# Mutations in a minibinder against a DUF2383 domain-containing protein

The target is a DUF2383 domain-containing protein from a Clostridiales bacterium.

Target sequence: MEAIAENKTKRVFAENEAELLNECMKSVLLGMQSLDVVEKVAVGELNAYVKQQMGEYAALSERVSARMKELDVEPEIYGSFKQKWQKKMVKLSIFGDKSNSNIAEKLIKGTNMGITDLTRCLNDNSISVSDETARIAADVLAFFSGSVEALKKFL

Starting binder sequence: DDDDKDELISILKEIIKDLSKLLKRLRKNGGASEKIVAKLRDLIRRLIEAIESIEKGDSNSETIEKIIDKIFKFGFRWQAFIDDEVEHH

Co-folded model of the target and the binder:
């Protein structure tokens, strides 16, 4: 009885770990795809900022990936479709107005959607994940929040 | 101008291509709900109509923005696509 209940608890914990880590990875990768598109269009100070942000996103993706590998979490199977879709959505969103102001607006809106989704996932799973995984999610959220604040000066 | 219209049409055609591949996979696998299939067909139809409108010169930024908004909202319903086994072989 005790061994069966402990195994069920470990399975639920592992599933919550995987859910939160995959949400982190999705949010980071979609942001990276957005910046890849924007980097080719943005000019001046915004371009420099976007390039710096791409480095930060890459570091976060490696951190999330390392944790996923540590816990034997498999990547989401539809990730490549979502990434292709994100690139096209970003291209459309800035097509008609390539000004730094419009680009910043679109990046803020997209990042805020990511904040909302990851925050919801963290709140749903924070009790049932390890402290290290919860910390990674909180650090991703803090990074997104800082990005939104920094982008405001380009509006 | 004409280069901008060609670029927009090219982007929309790529989206239609991706959605058509998704629709084909969903029909081939047999597990997709008729509701999801109908939504995909409607979106593809609207995109084709948008391209035709752009080619005629009737489009304005407001009309294009409405299309982008619908595509963006459709993208946030990823769960329906995942549940319908988009990656299943």
């Amino acid at each position: 009885m005790e061994a069966i209940a402990e195994n069920k608890t470990k399975r639920v914990f592992a599933e919550n770990e995987a859910e939160l880590l995959n949400e982190c990875m999705k949010s980071v990768l979609l942001g990276m795809q957005s910046l890849d598109v924007v980097e080719k269009v943005a000019v001046g100070e915004l371009n420099a900022y976007v390039k710096q942000q791409m480095g930060e996103y890459a570091a976060l993706s490696e951190r999330v990936s390392a944790r996923m590998k540590e816990l034997d979490v498999e990547p989401e199977i539809y990730g490549s479709f979502k990434q292709k879709w994100q690139k096209k959505m970003v291209k459309l969103s800035i097509f008609g107005d390539k000004s730094n102001s419009n680009i910043a607006e679109k990046l803020i809106k997209g990042t805020n959607m990511g904040i909302t989704d990851l925050t919801r996932c963290l709140n749903d799973n924070s009790i049932s994940v390890s402290d290290e995984t919860a910390r990674i999610a909180a650090d991703v959220l803090a990074f997104f929040s800082g990005s939104v604040e920094a982008l405001k000066k380009f509006l | 101008d004409d280069d901008d219209k060609d670029e927009l049409i090219s982007i929309l055609k790529e989206i239609i291509k991706d959605l058509s591949k998704l629709l084909k996979r969903l029909r081939k696998n047999g597990g997709a709900s008729e509701k999801i299939v109908a939504k995909l067909r409607d979106l593809i139809r609207r995109l084709i109509e948008a391209i035709e409108s752009i080619e005629k010169g009737d489009s304005n930024s407001e009309t294009i923005e409405k299309i982008i908004d619908k595509i963006f909202k459709f993208g946030f319903r990823w769960q329906a696509f995942i549940d319908d086994e988009v990656e299943h072989h």

All structures and binding outcomes described here are computed predictions, and none comes from an experiment.

1. D4E+V86L leaves predicted affinity essentially unchanged. In the binder's first helix, Glu4 only grazes target Phe95, as Asp4 does. In the third helix, Val86 rests against target Tyr78, whereas the longer Leu86 meets target Phe81 instead. This looks like an even trade of one aromatic partner for another, and the starting design remains the running best.

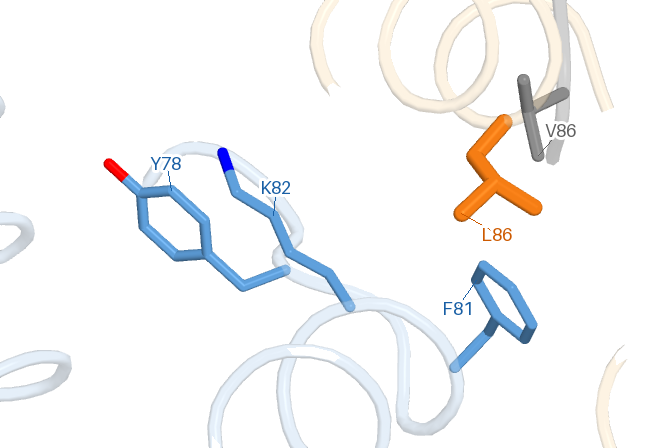
V86L with target Tyr78, Phe81 and Lys82, showing the old side chain in gray, the new one in orange and target residues in blue. The close-ups each come from a single predicted structure, whose polar contacts are dashed; the discussion ignores those that don't recur across predictions.

2. With D4H, the predicted effect is neutral. His4 lies against target Phe95, which the aspartate hardly reaches, and binder Glu7 picks up a salt bridge to target Lys98. These added contacts bring no evident benefit, so the mutation is not kept.

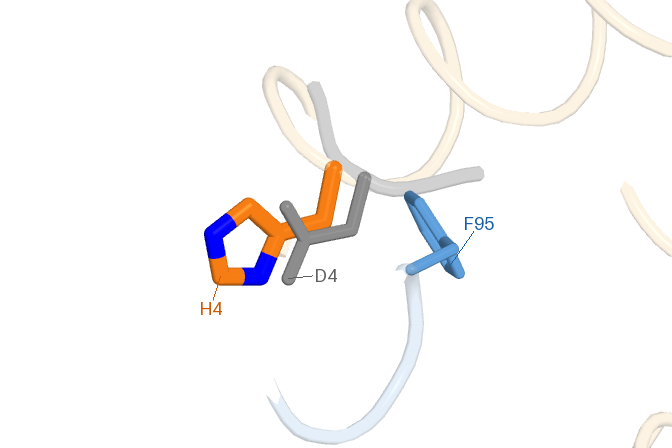
D4H beside target Phe95.

3. G31H+F76L is predicted to improve binding and becomes the running best. Loop position 31 has no lasting contact with the target as either glycine or histidine, and Leu76 only brushes target Met113, against which Phe76 packs. Elsewhere, binder Leu19 gains target Phe81 and binder Glu7 pairs with target Lys98. The benefit may be indirect, though that same salt bridge accompanies no gain in variant 2, and neither mutation can be credited alone.

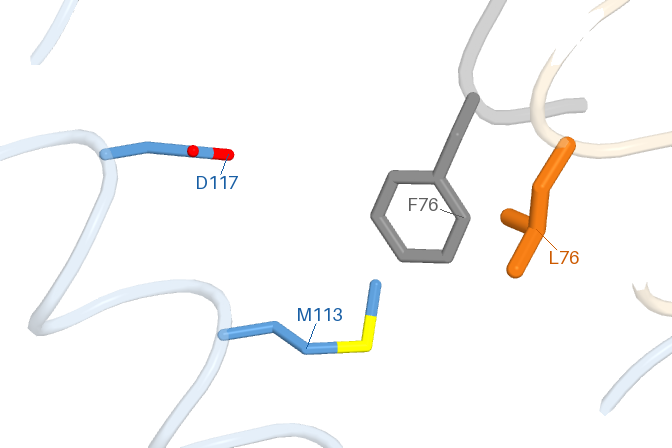
F76L with target Met113 and Asp117.

4. Predicted affinity falls with L8I. Leu8, in the binder's first helix, sits against target Phe95, but with isoleucine the complex has no reliably modelled arrangement, so there are no new contacts to read. The two side chains are the same size, which suggests that shape matters: branching next to the backbone may suit the helix or the aromatic ring less well. Leu8 stays.

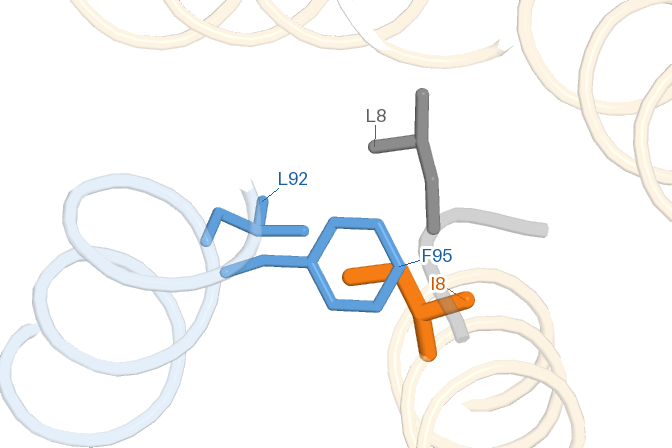
L8I with target Leu92 and Phe95.

5. L8V+L22A ranks lower than the running best and is dropped. Both mutations shorten first-helix leucines that cover aromatic rings, Leu8 on target Phe95 and Leu22 on target Phe81. Again the binder cannot be placed with confidence. Valine shares isoleucine's branching, so the result fits a preference for leucine at position 8, but the truncation at 22 could contribute as well.

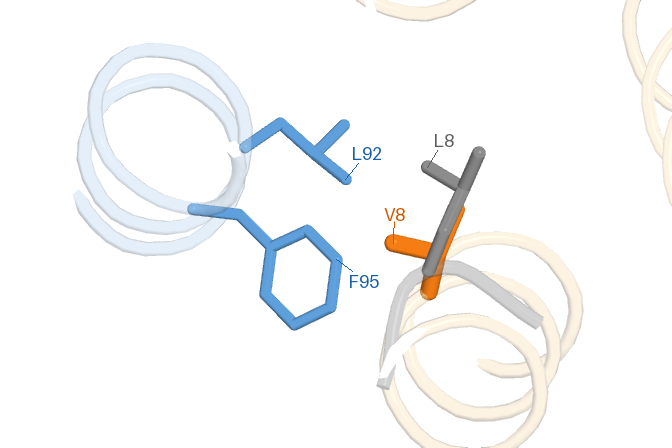
L8V with target Leu92 and Phe95.

6. The predicted effect of I11V is negative. In the first helix, Ile11 contacts target Lys91 and Leu92, while Val11 keeps Leu92 and exchanges Lys91 for Lys88. Binder Asp4 gains target Phe95 and Lys98, and binder Val86 reaches target Phe81, but binder Glu7 loses its salt bridge and binder Leu19 and Leu22 both leave Phe81. Removing one methyl group seems to disturb the seating of the whole helix, and Ile11 is retained.

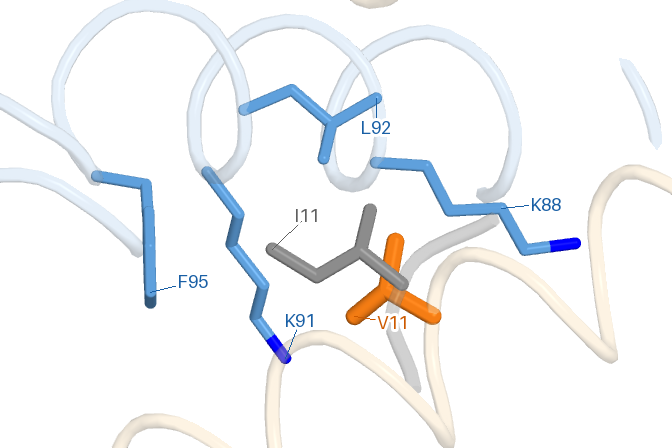
I11V among target Lys88, Lys91, Leu92 and Phe95.

7. With I68A, predicted affinity rises sharply. Ile68, in the third helix, touches target Leu92 and Phe95, and alanine keeps only Phe95. Around it, however, binder Glu7 and Ile64 now close on Phe95, and binder Glu65 meets target Gly96. The likely reading is that the bulky isoleucine holds the surfaces apart, while a small, helix-friendly alanine lets its neighbours approach. This variant becomes the running best.

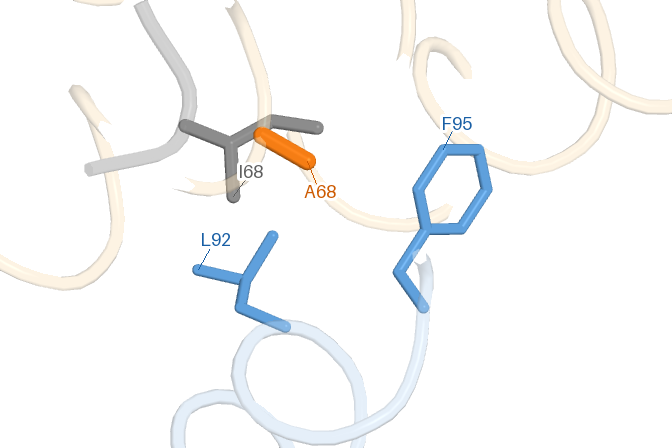
I68A with target Leu92 and Phe95, the old binder superimposed on the new pose.

8. I71P+E87I is predicted to impair binding severely, and neither mutation is kept. Ile71 skims target Leu92, whereas Pro71 contacts target Met89, but proline lacks a backbone amide hydrogen and probably strains the third helix. Glu87, although near target Glu76, lies against target Tyr78 and forms a salt bridge with target Lys82; Ile87 holds on to nothing. The binder shifts, gaining some packing elsewhere while losing first-helix contacts to target Lys84, Lys88 and Lys91. Either mutation could be responsible.

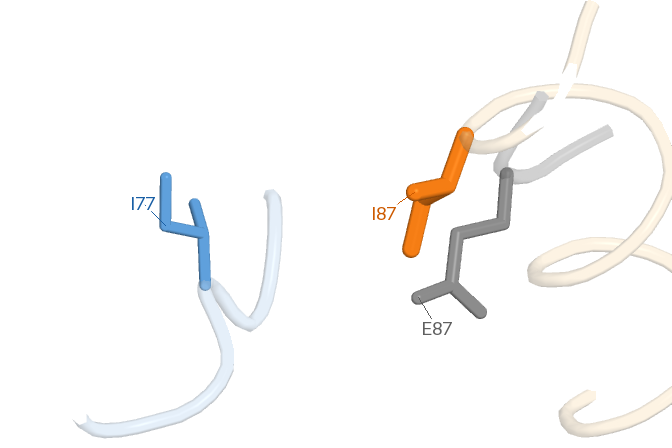
E87I with target Ile77, the old binder superimposed on the new pose.

9. D4K ranks higher and is carried forward. Lys4 has no more than the aspartate's glancing contact with target Phe95, so local contacts do not explain the gain. Farther along, binder Ile15 gains target Trp85, binder Leu22 gains target Tyr78, and binder Arg25 hydrogen-bonds to the backbone of target Ile77. Binder Leu19 and Ile82 give up Trp85, and Ile82 also leaves target Phe81. Since the earlier glutamate and histidine variants are neutral, a full positive charge may be what helps.

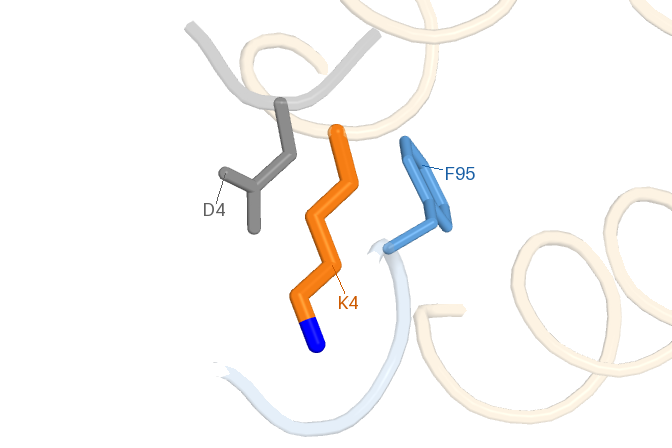
D4K beside target Phe95.

10. Predicted affinity is lower for D18I+F72L, so the running best stands. Asp18, in the first helix, packs against target Phe81 and Lys84 and forms a salt bridge with target Lys88. Ile18 touches all of them but cannot pair with the charge. In the third helix, Leu72 keeps the phenylalanine's target partners, Met89, Leu92 and Ser93. Contacts around target Trp85 rearrange, and binder Arg25 loses its hydrogen bond. The missing salt bridge is a plausible cause, though this pair does not isolate it.

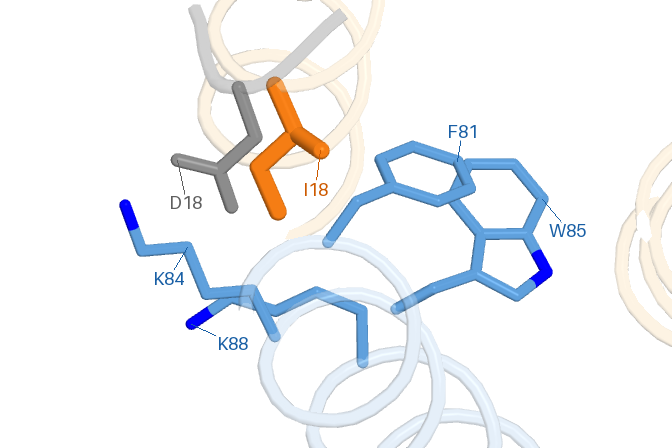
D18I with target Phe81, Lys84, Trp85 and Lys88.

11. Q79G+V86E has a negative predicted effect and is set aside. Gln79 both packs against and hydrogen-bonds to target Trp85, whereas glycine scarcely reaches the ring and may loosen the third helix. Glu86 keeps the valine's contact with target Tyr78 and adds a salt bridge to target Lys82, but also presses against the like charge of target Glu76. The binder's Glu14 salt bridge and Arg25 hydrogen bond disappear too. Both mutations carry a possible cost.

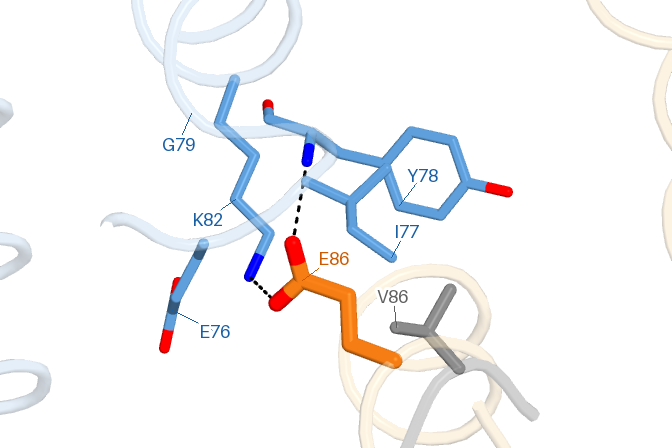
V86E with target Glu76, Ile77, Tyr78, Gly79 and Lys82.

12. R25D+E65N ranks level with the running best, which stays in place. Asp25, in the first helix, loses the arginine's hydrogen bond to the backbone of target Ile77 and finds no steady replacement. Asn65, in the third, keeps target Gly96 but releases target Phe95, against which binder Lys4 now settles. Apparently neither lost contact is essential, which also makes the Arg25 bond a weak explanation for variants 10 and 11.

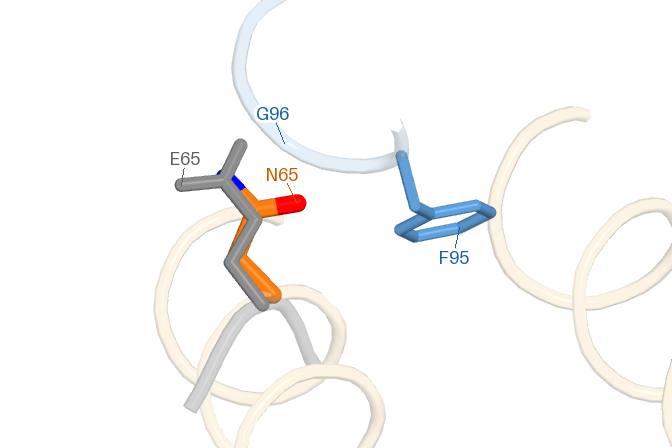
E65N with target Phe95 and Gly96.

13. For D18I+V86E, predicted affinity falls steeply, and the variant is discarded. Ile18 again preserves the packing but forfeits the salt bridge to target Lys88. This time Glu86 touches target Lys82 without forming a salt bridge and loses target Tyr78, as do binder Leu22 and Leu26. Each mutation has now appeared in two unfavorable pairs, though never alone. Losing a charge pair while also uncovering Tyr78 may account for the size of the drop.

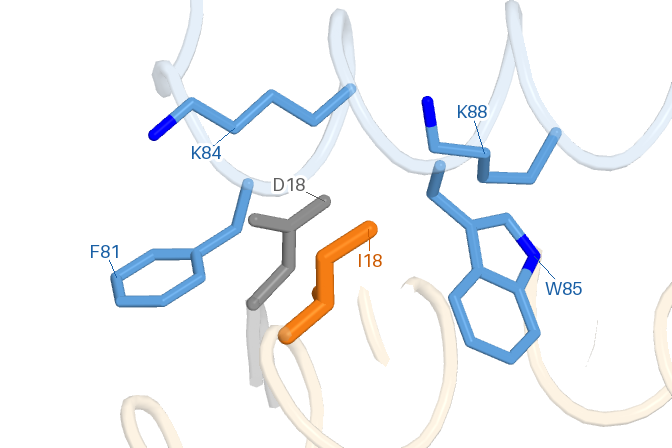
D18I among target Phe81, Lys84, Trp85 and Lys88.

14. Predicted affinity is higher with I15M+L22F, which becomes the running best. Both sites are in the first helix. Flexible Met15 retains the isoleucine's contacts with target Trp85 and Lys88 and extends to target Leu92. Phe22 offers an aromatic ring to the leucine's partners, target Tyr78 and Phe81. Binder Leu19 also regains Trp85, and binder Asn29 and His31 hydrogen-bond to Tyr78. The pair seems to fill the interface more completely, but the two contributions cannot be separated.

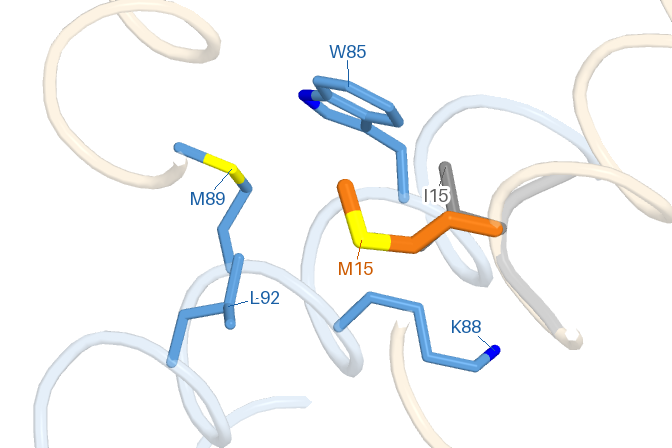
I15M with target Trp85, Lys88, Met89 and Leu92.

15. R25V makes no appreciable difference to predicted affinity and is not adopted. In the running best, Arg25 now leans on target Tyr78, and valine supplies that contact too. Binder Asn29 loses its hydrogen bond to Tyr78, and binder Glu87 its salt bridge to target Lys82, suggesting that these polar links contribute little here.

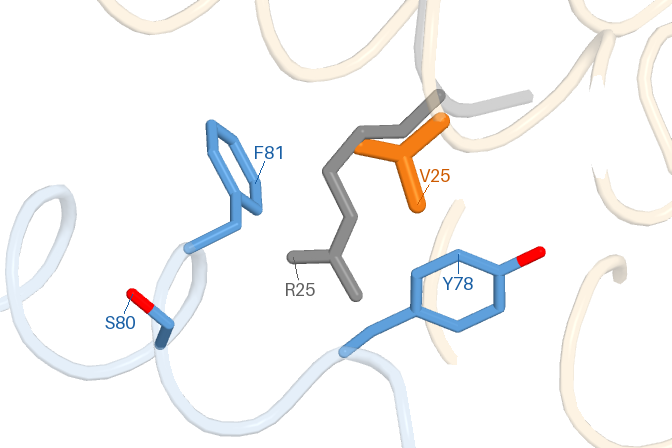
R25V with target Tyr78, Ser80 and Phe81.

16. With F72L alone, predicted affinity holds steady, and the running best keeps Phe72. Either side chain covers target Met89, Leu92 and Ser93. Target Trp85 trades its hydrogen bond with binder Gln79 for one with the backbone of binder Gly75, and binder Asp83 pairs with target Lys82. This tolerance points to D18I as the likelier liability in variant 10, although the surrounding sequence has changed since then.

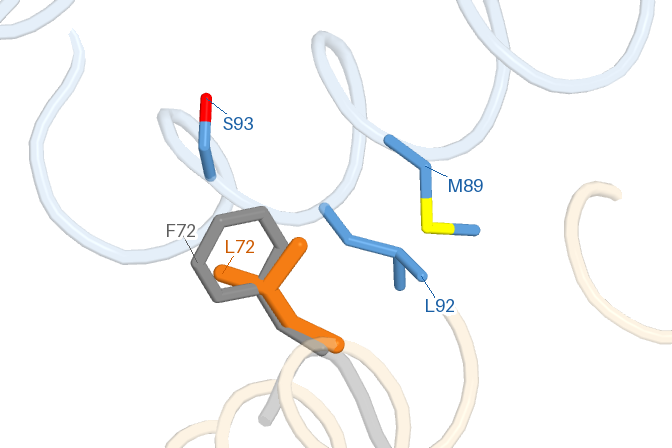
F72L with target Met89, Leu92 and Ser93.

The best design overall is variant 14, which carries D4K+I15M+L22F+G31H+I68A+F76L. It ranks far higher than the starting design, and its interface is predicted with confidence.

Final binder sequence: DDDKKDELISILKEMIKDLSKFLKRLRKNGHASEKIVAKLRDLIRRLIEAIESIEKGDSNSETIEKIADKIFKFGLRWQAFIDDEVEHH

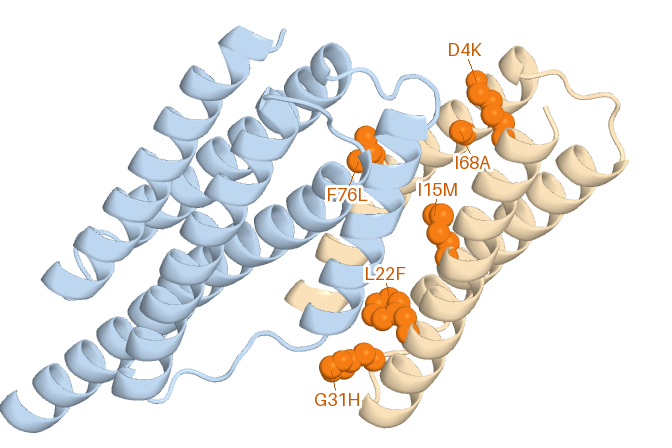
The whole final complex, with the target in pale blue, the binder in pale orange and side chains that differ from the start as orange spheres.

The predictions favor a binder whose first and third helices enclose the target's hydrophobic stripe of Tyr78, Phe81, Trp85, Met89, Leu92 and Phe95. At the Phe95 end, they prefer leucine at binder position 8, isoleucine at 11 and a small residue at 68, with lysine at 4 helping for reasons the contacts leave unclear. In the middle, binder Met15, Leu19, Trp78 and Gln79 surround target Trp85, and position 72 accepts phenylalanine or leucine. At the other end, binder Phe22, favored together with Met15, covers target Tyr78 and Phe81, while position 86 does well with a hydrophobic side chain.

Among the polar contacts, the salt bridge from binder Asp18 to target Lys88 looks most worth preserving, whereas positions 25 and 65 tolerate change. The predictions argue against beta-branching at 8, shortening at 11 and bulk at 68. On the weaker evidence of paired mutations, they also disfavor alanine at 22, proline at 71, glycine at 79, isoleucine in place of the acids at 18 and 87, and glutamate at 86, close to target Glu76.